The target is the KH domain of the RNA-binding protein KhpB from Streptococcus pneumoniae.

Target sequence: EQVATEVMAYVQTIIDDMDVEATLSNDYNRRSINLQIDTNEPGRIIGYHGKVLKALQLLAQNYLYNRYSRTFYVTINV

Starting antibody Fv, numbered sequentially along each chain: VH: QVQLKESGPGLVAPSQSLSITCTVSGFPLANYGINWVRQPPGKGLEWLGMIILEDFTAYNSALKSRLSISKDNSKSQVFLKMNSLHTDDTARYYCARFVVFGMDYWGQGTTLTVSS VL: DIQMTQSPASLSASVGETVTITCRASGNIKNRLAWYQQKQGKSPQLLVYYANTLADGVPSRFSGSGSGTQYSLKINSLQPEDFGSYYCQHGSIFSQTFGGGTKLEIK

Predicted complex (target, then binder):
Amino acid sequence: EQVATEVMAYVQTIIDDMDVEATLSNDYNRRSINLQIDTNEPGRIIGYHGKVLKALQLLAQNYLYNRYSRTFYVTINV
Amino acid sequence: QVQLKESGPGLVAPSQSLSITCTVSGFPLANYGINWVRQPPGKGLEWLGMIILEDFTAYNSALKSRLSISKDNSKSQVFLKMNSLHTDDTARYYCARFVVFGMDYWGQGTTLTVSS
Amino acid sequence: DIQMTQSPASLSASVGETVTITCRASGNIKNRLAWYQQKQGKSPQLLVYYANTLADGVPSRFSGSGSGTQYSLKINSLQPEDFGSYYCQHGSIFSQTFGGGTKLEIK
Repeated sequence: EQVATEVMAYVQTIIDDMDVEATLSNDYNRRSINLQIDTNEPGRIIGYHGKVLKALQLLAQNYLYNRYSRTFYVTINV
Repeated sequence: QVQLKESGPGLVAPSQSLSITCTVSGFPLANYGINWVRQPPGKGLEWLGMIILEDFTAYNSALKSRLSISKDNSKSQVFLKMNSLHTDDTARYYCARFVVFGMDYWGQGTTLTVSS
Repeated sequence: DIQMTQSPASLSASVGETVTITCRASGNIKNRLAWYQQKQGKSPQLLVYYANTLADGVPSRFSGSGSGTQYSLKINSLQPEDFGSYYCQHGSIFSQTFGGGTKLEIK
């Protein structure tokens, strides 16, 4: 759906800024959005003790909260 | 009603350390990043650093050796510490909430003067 | 690492005119750009984020545009309350960078 595509594009811009080659795909059910990140450098997206991934998750969720009147949830997987 | 408020010492001698507290209300601090920004008198805005998670921080590379940002989610407080102050550090210091790579809510700022 | 060049540094215009302020980034910033207004003695206020999205409560006479390395803030039908300073800001997961600012004076 449009919301899933928009949050995926947003997360793609962050990953591009990190100079990591990655392909993103999404799926969704109602208001739950799953983003899948496929890369040959997963350690760079996950980071030490997973903190880069946790930050990406927080930023993506904030994007959704501030752009839409309805609540959407996003989960990011690598 | 999102609010941020900075509090600090006002006047500090050179070579001493600065500690400024940002107290937030109207949102759960654990779910948002916070930026620190300063503005010298009559000059533009300068980013100092940010904290996204308790252990995810980033700093202005020119100031990194002197800066430390931490937070206490249970008290809704973010802390800025800066060591080895000099007169060029005289500025108004702001904290601001980080959303969608912008800063949507800012505190009123607190003025720091570094002078003997 | 990204440097932001904002122009003009100062600008005078009459009420009712349209003005444009620009920011150039040293590299492609993928629309991660915000615009702020700062009135004398006040905190900055977010006007636009993600290049072209108006923040809540911002009048529709403000608009952001651009892509890649070139971005603009346009103020249509300038009002007396619009004078003050304007800043662009690029953001990443590791750093934020402000432009040098534009002082807008009403003739």

All structures and binding effects here are model predictions, and experiments might show something different.

The first round, light Arg32Tyr, is predicted to be damaging. This CDR-L1 arginine forms a salt bridge with target Asp17 and hydrogen bonds to the backbone of target Thr13. With tyrosine, no reliable binding position emerges. A rigid ring probably fits this polar spot less well than a flexible side chain.

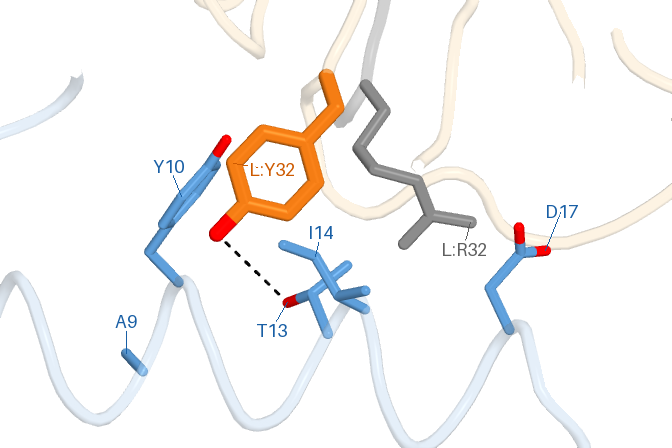
Light Arg32Tyr near target Thr13 and Asp17, with the old side chain gray, the new one orange and the target blue. Dashes in these pictures mark polar contacts in a single prediction; some don't hold up in repeat predictions, and the text doesn't count them.

Heavy Asp104Glu with light Tyr50Asp/Ile93Met is predicted to be tolerated, leaving the baseline as it is. Light Met93 keeps the hydrophobic contacts with target Ile14, Leu56 and Leu59 and adds Ala55, while light position 50 gives up packing on target Tyr10. Heavy Glu104, like the aspartate, only grazes target Asn66. Gains and losses may cancel.

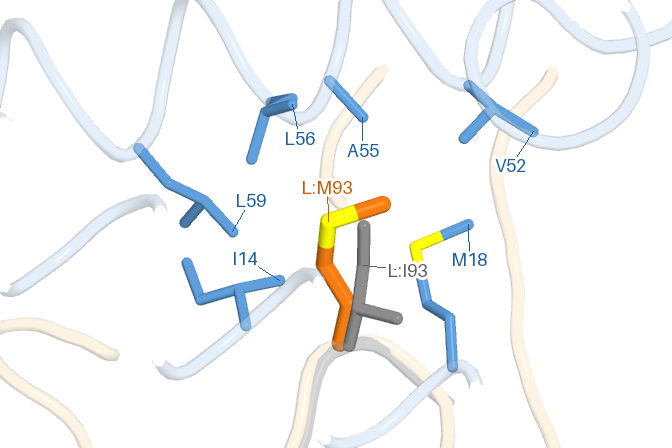
Light Ile93Met among target Ile14, Ala55, Leu56 and Leu59.

Heavy Val100Tyr comes out as tolerated, with no predicted gain. The CDR-H3 valine rests against target Tyr10 and Tyr63. Tyrosine keeps Tyr63 and trades Tyr10 for a hydrogen bond to the target's Asn66 backbone. Hydrogen bonds also come and go elsewhere, and the edit is not kept.

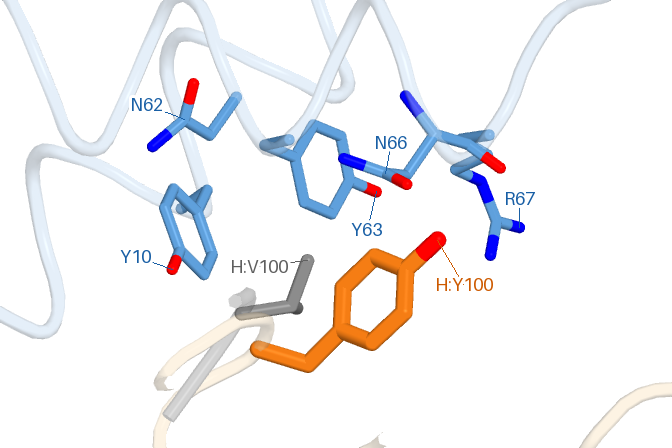
Heavy Val100Tyr with target Tyr10, Tyr63 and Asn66.

For heavy Asp104Ser the prediction is damaging. The aspartate hardly reaches target Asn66, so its contacts do not explain why the complex becomes uncertain. Since glutamate was accepted in the earlier combination, an acidic group may help shape the base of CDR-H3.

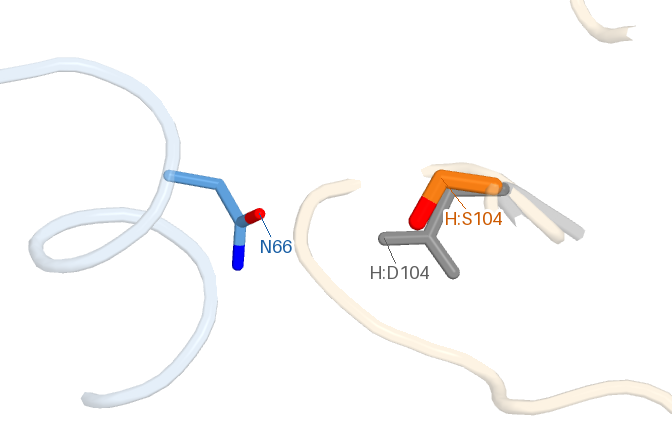
Heavy Asp104Ser near target Asn66, laid onto the baseline's pose.

Heavy Tyr32Phe/Val99Arg with light Tyr49Met is predicted to be severely damaging. The original residues lie against target Asn62, Asn66 and Arg67 respectively, and the variant has no dependable placement. A new positive charge near the target's Arg67 could be unfavorable, as could losing the light-chain framework ring, but the effects cannot be separated.

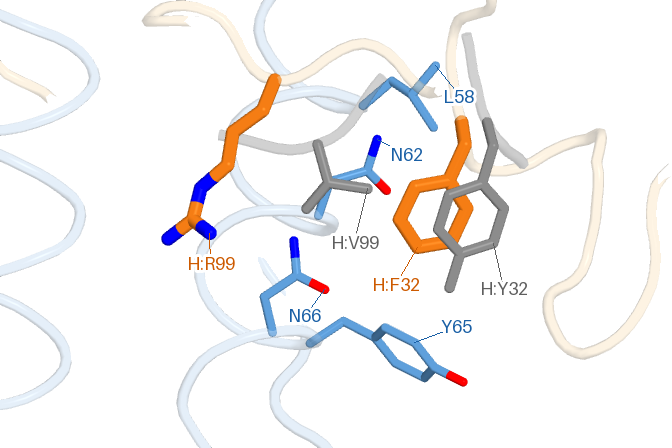
Heavy Tyr32Phe/Val99Arg beside target Asn62, Tyr65 and Asn66.

Next is heavy Asn31Leu, predicted to be damaging. The CDR-H1 asparagine hydrogen bonds to target Asn62 through its backbone, which leucine could in principle also do. Yet the binding geometry becomes unclear, perhaps because this loop position prefers a small polar side chain.

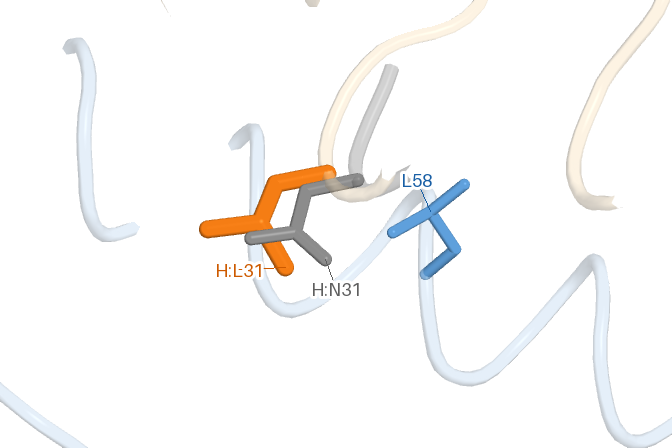
Heavy Asn31Leu near target Leu58.

Heavy Ile52Glu is expected to be highly damaging. This CDR-H2 isoleucine covers target Ala55, and the glutamate variant finds no convincing fit. Burying a carboxylate against a nonpolar helix face would cost it its water with no partner in return, a likely explanation.

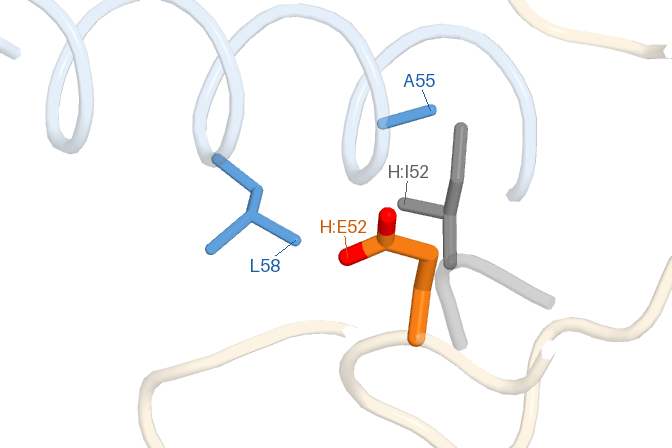
Heavy Ile52Glu facing target Ala55 and Leu58.

The predictions treat heavy Ala30Ser as tolerated, and the baseline stays. Both residues merely brush target Leu58, so the added hydroxyl seems to have little to affect.

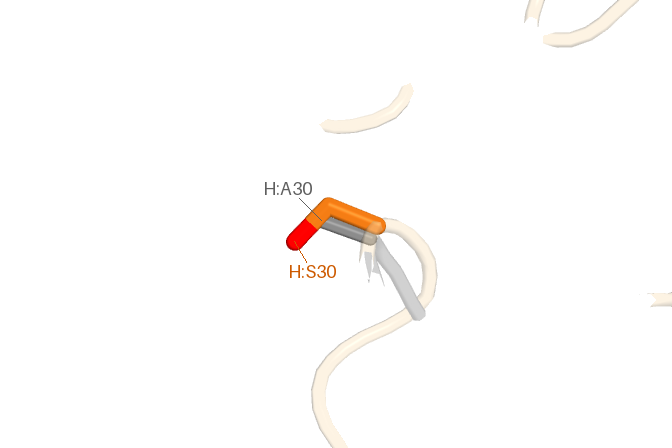
Heavy Ala30Ser, with no target residue close enough to draw.

Combining heavy Leu53Tyr/Phe56Ala with light Tyr49Ala is predicted to be very damaging. In the baseline, heavy Leu53 meets target Lys54 and Ala55, heavy Phe56 covers target Lys51, Val52 and Ala55, and light Tyr49 leans on target Arg67. The variant cannot be placed with confidence. The alanines remove a lot of packing surface, though the new tyrosine might also crowd the helix.

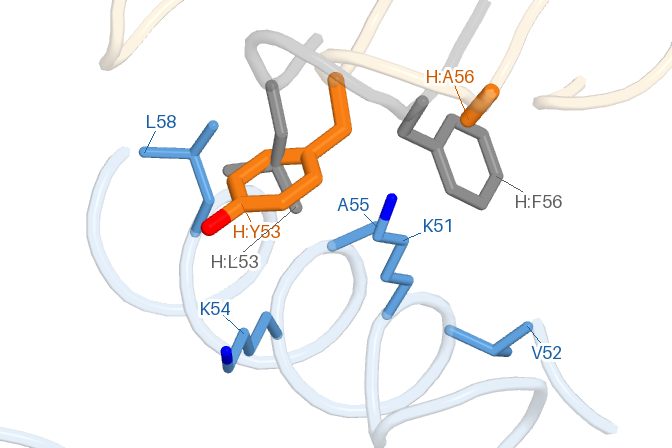
Heavy Leu53Tyr/Phe56Ala along target Lys51, Val52, Lys54 and Ala55.

Heavy Phe56Leu/Val99Gln with light Thr53Tyr is tolerated in the predictions but is not adopted. Heavy Leu56 retains only a faint touch on target Ala55, while heavy Gln99 still packs against target Asn66. Light Tyr53 replaces a hydrogen bond to target Arg67 with packing and hydrogen bonds to target Glu6. These light-chain contacts may offset the thinner CDR-H2 interface.

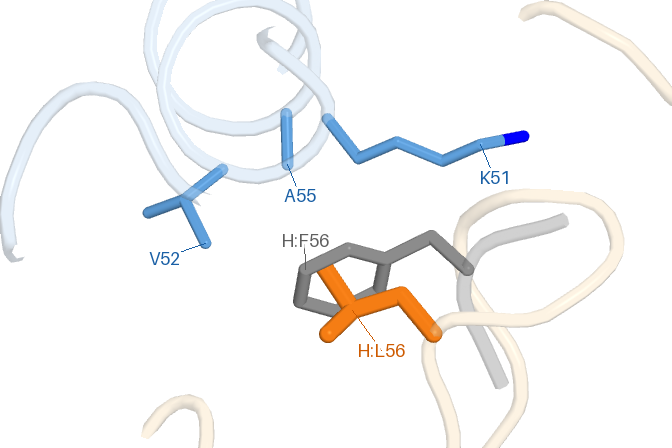
Heavy Phe56Leu beside target Lys51, Val52 and Ala55.

Heavy Phe56Glu with light Lys30Thr/Tyr49Thr gives a strongly damaging prediction. The edits remove the ring over target Val52 and Ala55, the salt bridge from light Lys30 to target Asp16, and the ring against target Arg67. No clear binding mode remains, and any of these losses could contribute.

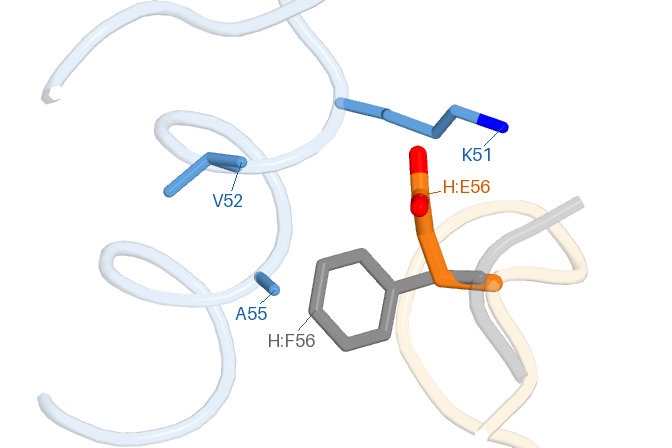
Heavy Phe56Glu near target Lys51, Val52 and Ala55, laid onto the baseline's pose.

The round with heavy Asp55Tyr and light Tyr50Phe/Ser92Trp is predicted to be severely damaging. Beforehand, heavy Asp55 has a backbone hydrogen bond to target Lys51, light Tyr50 packs against target Tyr10, and light Ser92 just reaches target Asp17. Afterward the arrangement is unresolved. Bulky rings replacing small polar residues beside target charges are plausible causes, though none is tested alone.

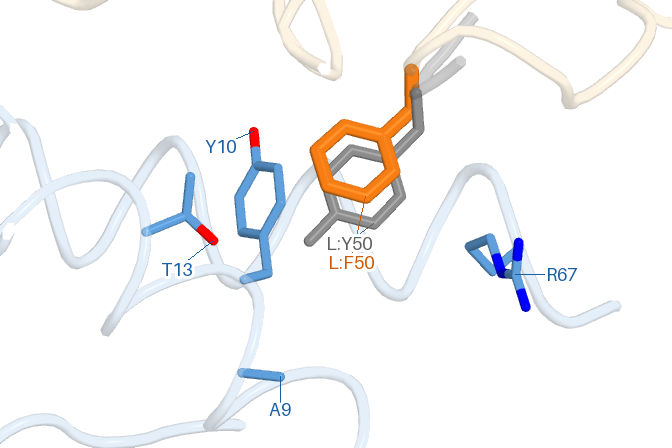
Light Tyr50Phe with target Tyr10, Thr13 and Arg67.

Light Arg32Gln is predicted to be advantageous and becomes the baseline. Glutamine still packs on target Thr13 and replaces the salt bridge to target Asp17 with a hydrogen bond. Some polar links disappear, but new packing joins heavy Ile52 to target Leu59, heavy Leu53 to target Leu58, and heavy Phe101 to target Thr13. Given the tyrosine result, the site seems to favor a slim, flexible polar group, and a shorter one may let the heavy chain settle closer.

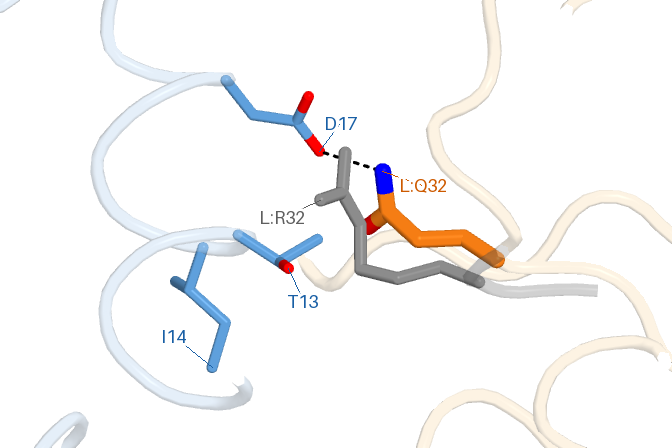
Light Arg32Gln beside target Thr13, Ile14 and Asp17.

Heavy Gly33Ala/Met103Ser with light Ile93Val is computed to be advantageous, and all three edits carry forward. Heavy Ala33 comes just within reach of target Leu58 and Asn62, heavy position 103 has no lasting target contact either way, and light Val93 keeps target Ile14 and Leu59. Nearby, light Ser92 gains a hydrogen bond to target Asp17 and light Phe94 reaches target Ile14, while some heavy-chain packing on the target leucines is lost. The loops may sit better, but no single edit can be credited.

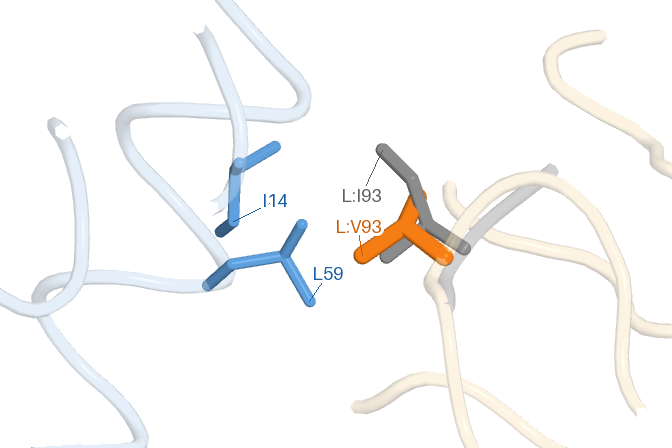
Light Ile93Val against target Ile14 and Leu59.

Heavy Leu53Gly is predicted to be tolerated, so the baseline holds. Packing on target Lys54 and Ala55 disappears, as does the backbone hydrogen bond from heavy Asp55 to target Lys51. These contacts apparently contribute less than their presence suggests.

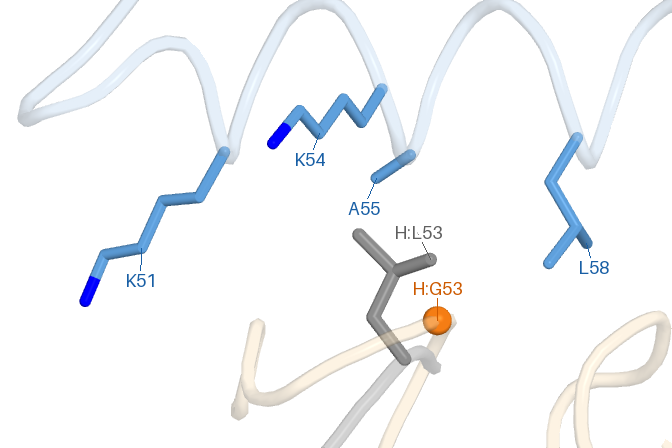
Heavy Leu53Gly near target Lys54, Ala55 and Leu58.

With heavy Ala30Pro/Asn31Asp/Tyr32Phe, the prediction is tolerated and nothing is kept. Heavy Pro30 stays peripheral, heavy Asp31 preserves the backbone hydrogen bond to target Asn62, and heavy Phe32 packs on target Asn62 and Tyr65. This fits a small polar preference at heavy 31 and suggests that the hydroxyl at heavy 32 is dispensable.

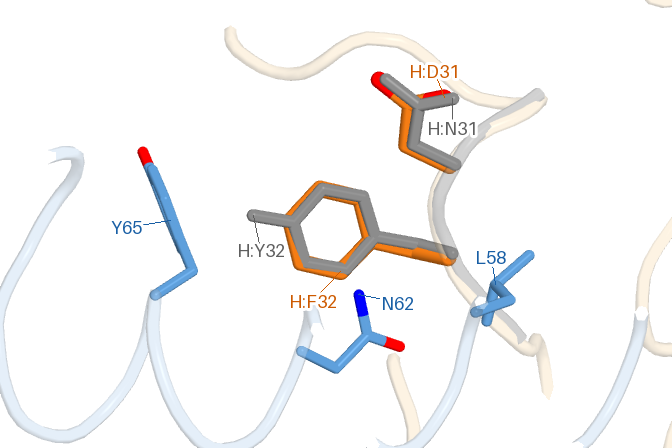
Heavy Asn31Asp/Tyr32Phe with target Leu58, Asn62 and Tyr65.

Heavy Ala30Val/Tyr32Pro/Asp55Asn is predicted to be highly damaging, and no trustworthy complex results. Proline removes the ring against target Asn62 and may distort CDR-H1, while asparagine removes a negative charge beside target Lys51. Heavy position 30 has accepted other edits and seems a less likely cause.

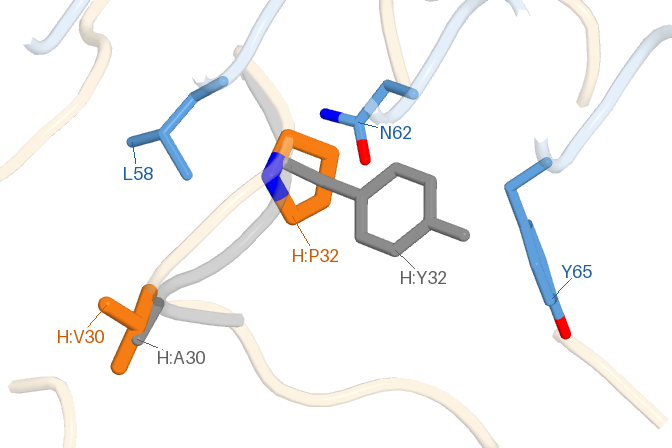
Heavy Ala30Val/Tyr32Pro near target Leu58, Asn62 and Tyr65.

Heavy Tyr32Phe/Phe101Leu with light Ser92Ile is expected to be severely damaging. Heavy Phe101 spans target Tyr10, Thr13 and Ile14, whereas leucine reaches only Tyr10. Light Ile92 packs on target Ile14 and Asp17 but cannot make serine's hydrogen bond, and light Lys30 loses a salt bridge to that aspartate. Heavy Phe32 makes the same contacts as in the tolerated combination, so suspicion falls on the other two edits.

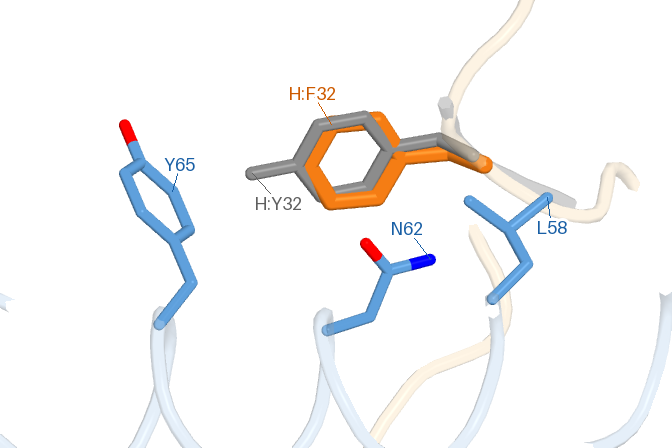
Heavy Tyr32Phe beside target Leu58, Asn62 and Tyr65.

The best design carries heavy Gly33Ala/Met103Ser and light Arg32Gln/Ile93Val. It is predicted to be much better than the start, with moderate confidence in its interface.

Final sequence: VH: QVQLKESGPGLVAPSQSLSITCTVSGFPLANYAINWVRQPPGKGLEWLGMIILEDFTAYNSALKSRLSISKDNSKSQVFLKMNSLHTDDTARYYCARFVVFGSDYWGQGTTLTVSS VL: DIQMTQSPASLSASVGETVTITCRASGNIKNQLAWYQQKQGKSPQLLVYYANTLADGVPSRFSGSGSGTQYSLKINSLQPEDFGSYYCQHGSVFSQTFGGGTKLEIK

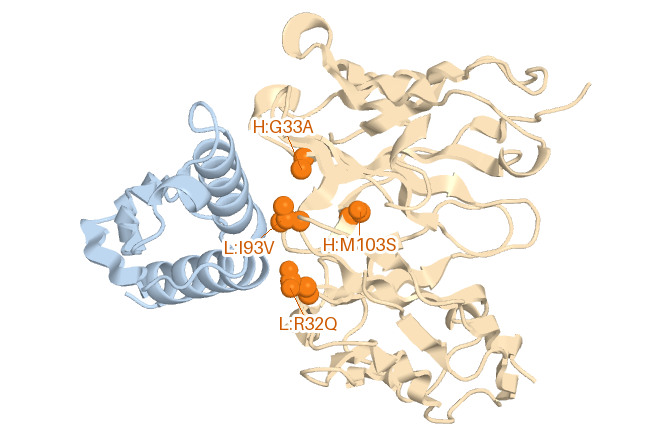
The final complex, with the target pale blue, the binder pale orange and the changed side chains as orange spheres.

The predictions favor nonpolar cover for this target's helices: heavy Ile52 over target Ala55, Leu58 and Leu59, heavy Phe101 over target Tyr10, Thr13 and Ile14, and light Val93 and Phe94 around target Ile14. At the rim they favor polar partners for target Asp17, namely light Gln32, Ser92 and Lys30, along with a small polar residue at heavy 31 and an acid at heavy 104. Rings at heavy 32 and light 49 and a hydrophobic residue at heavy 56 look worth keeping, although that evidence comes from combined edits. Heavy 30, 53 and 100 allow some variation.

The clearest edits to avoid, by these predictions, are glutamate at heavy 52, tyrosine at light 32, leucine at heavy 31 and serine at heavy 104.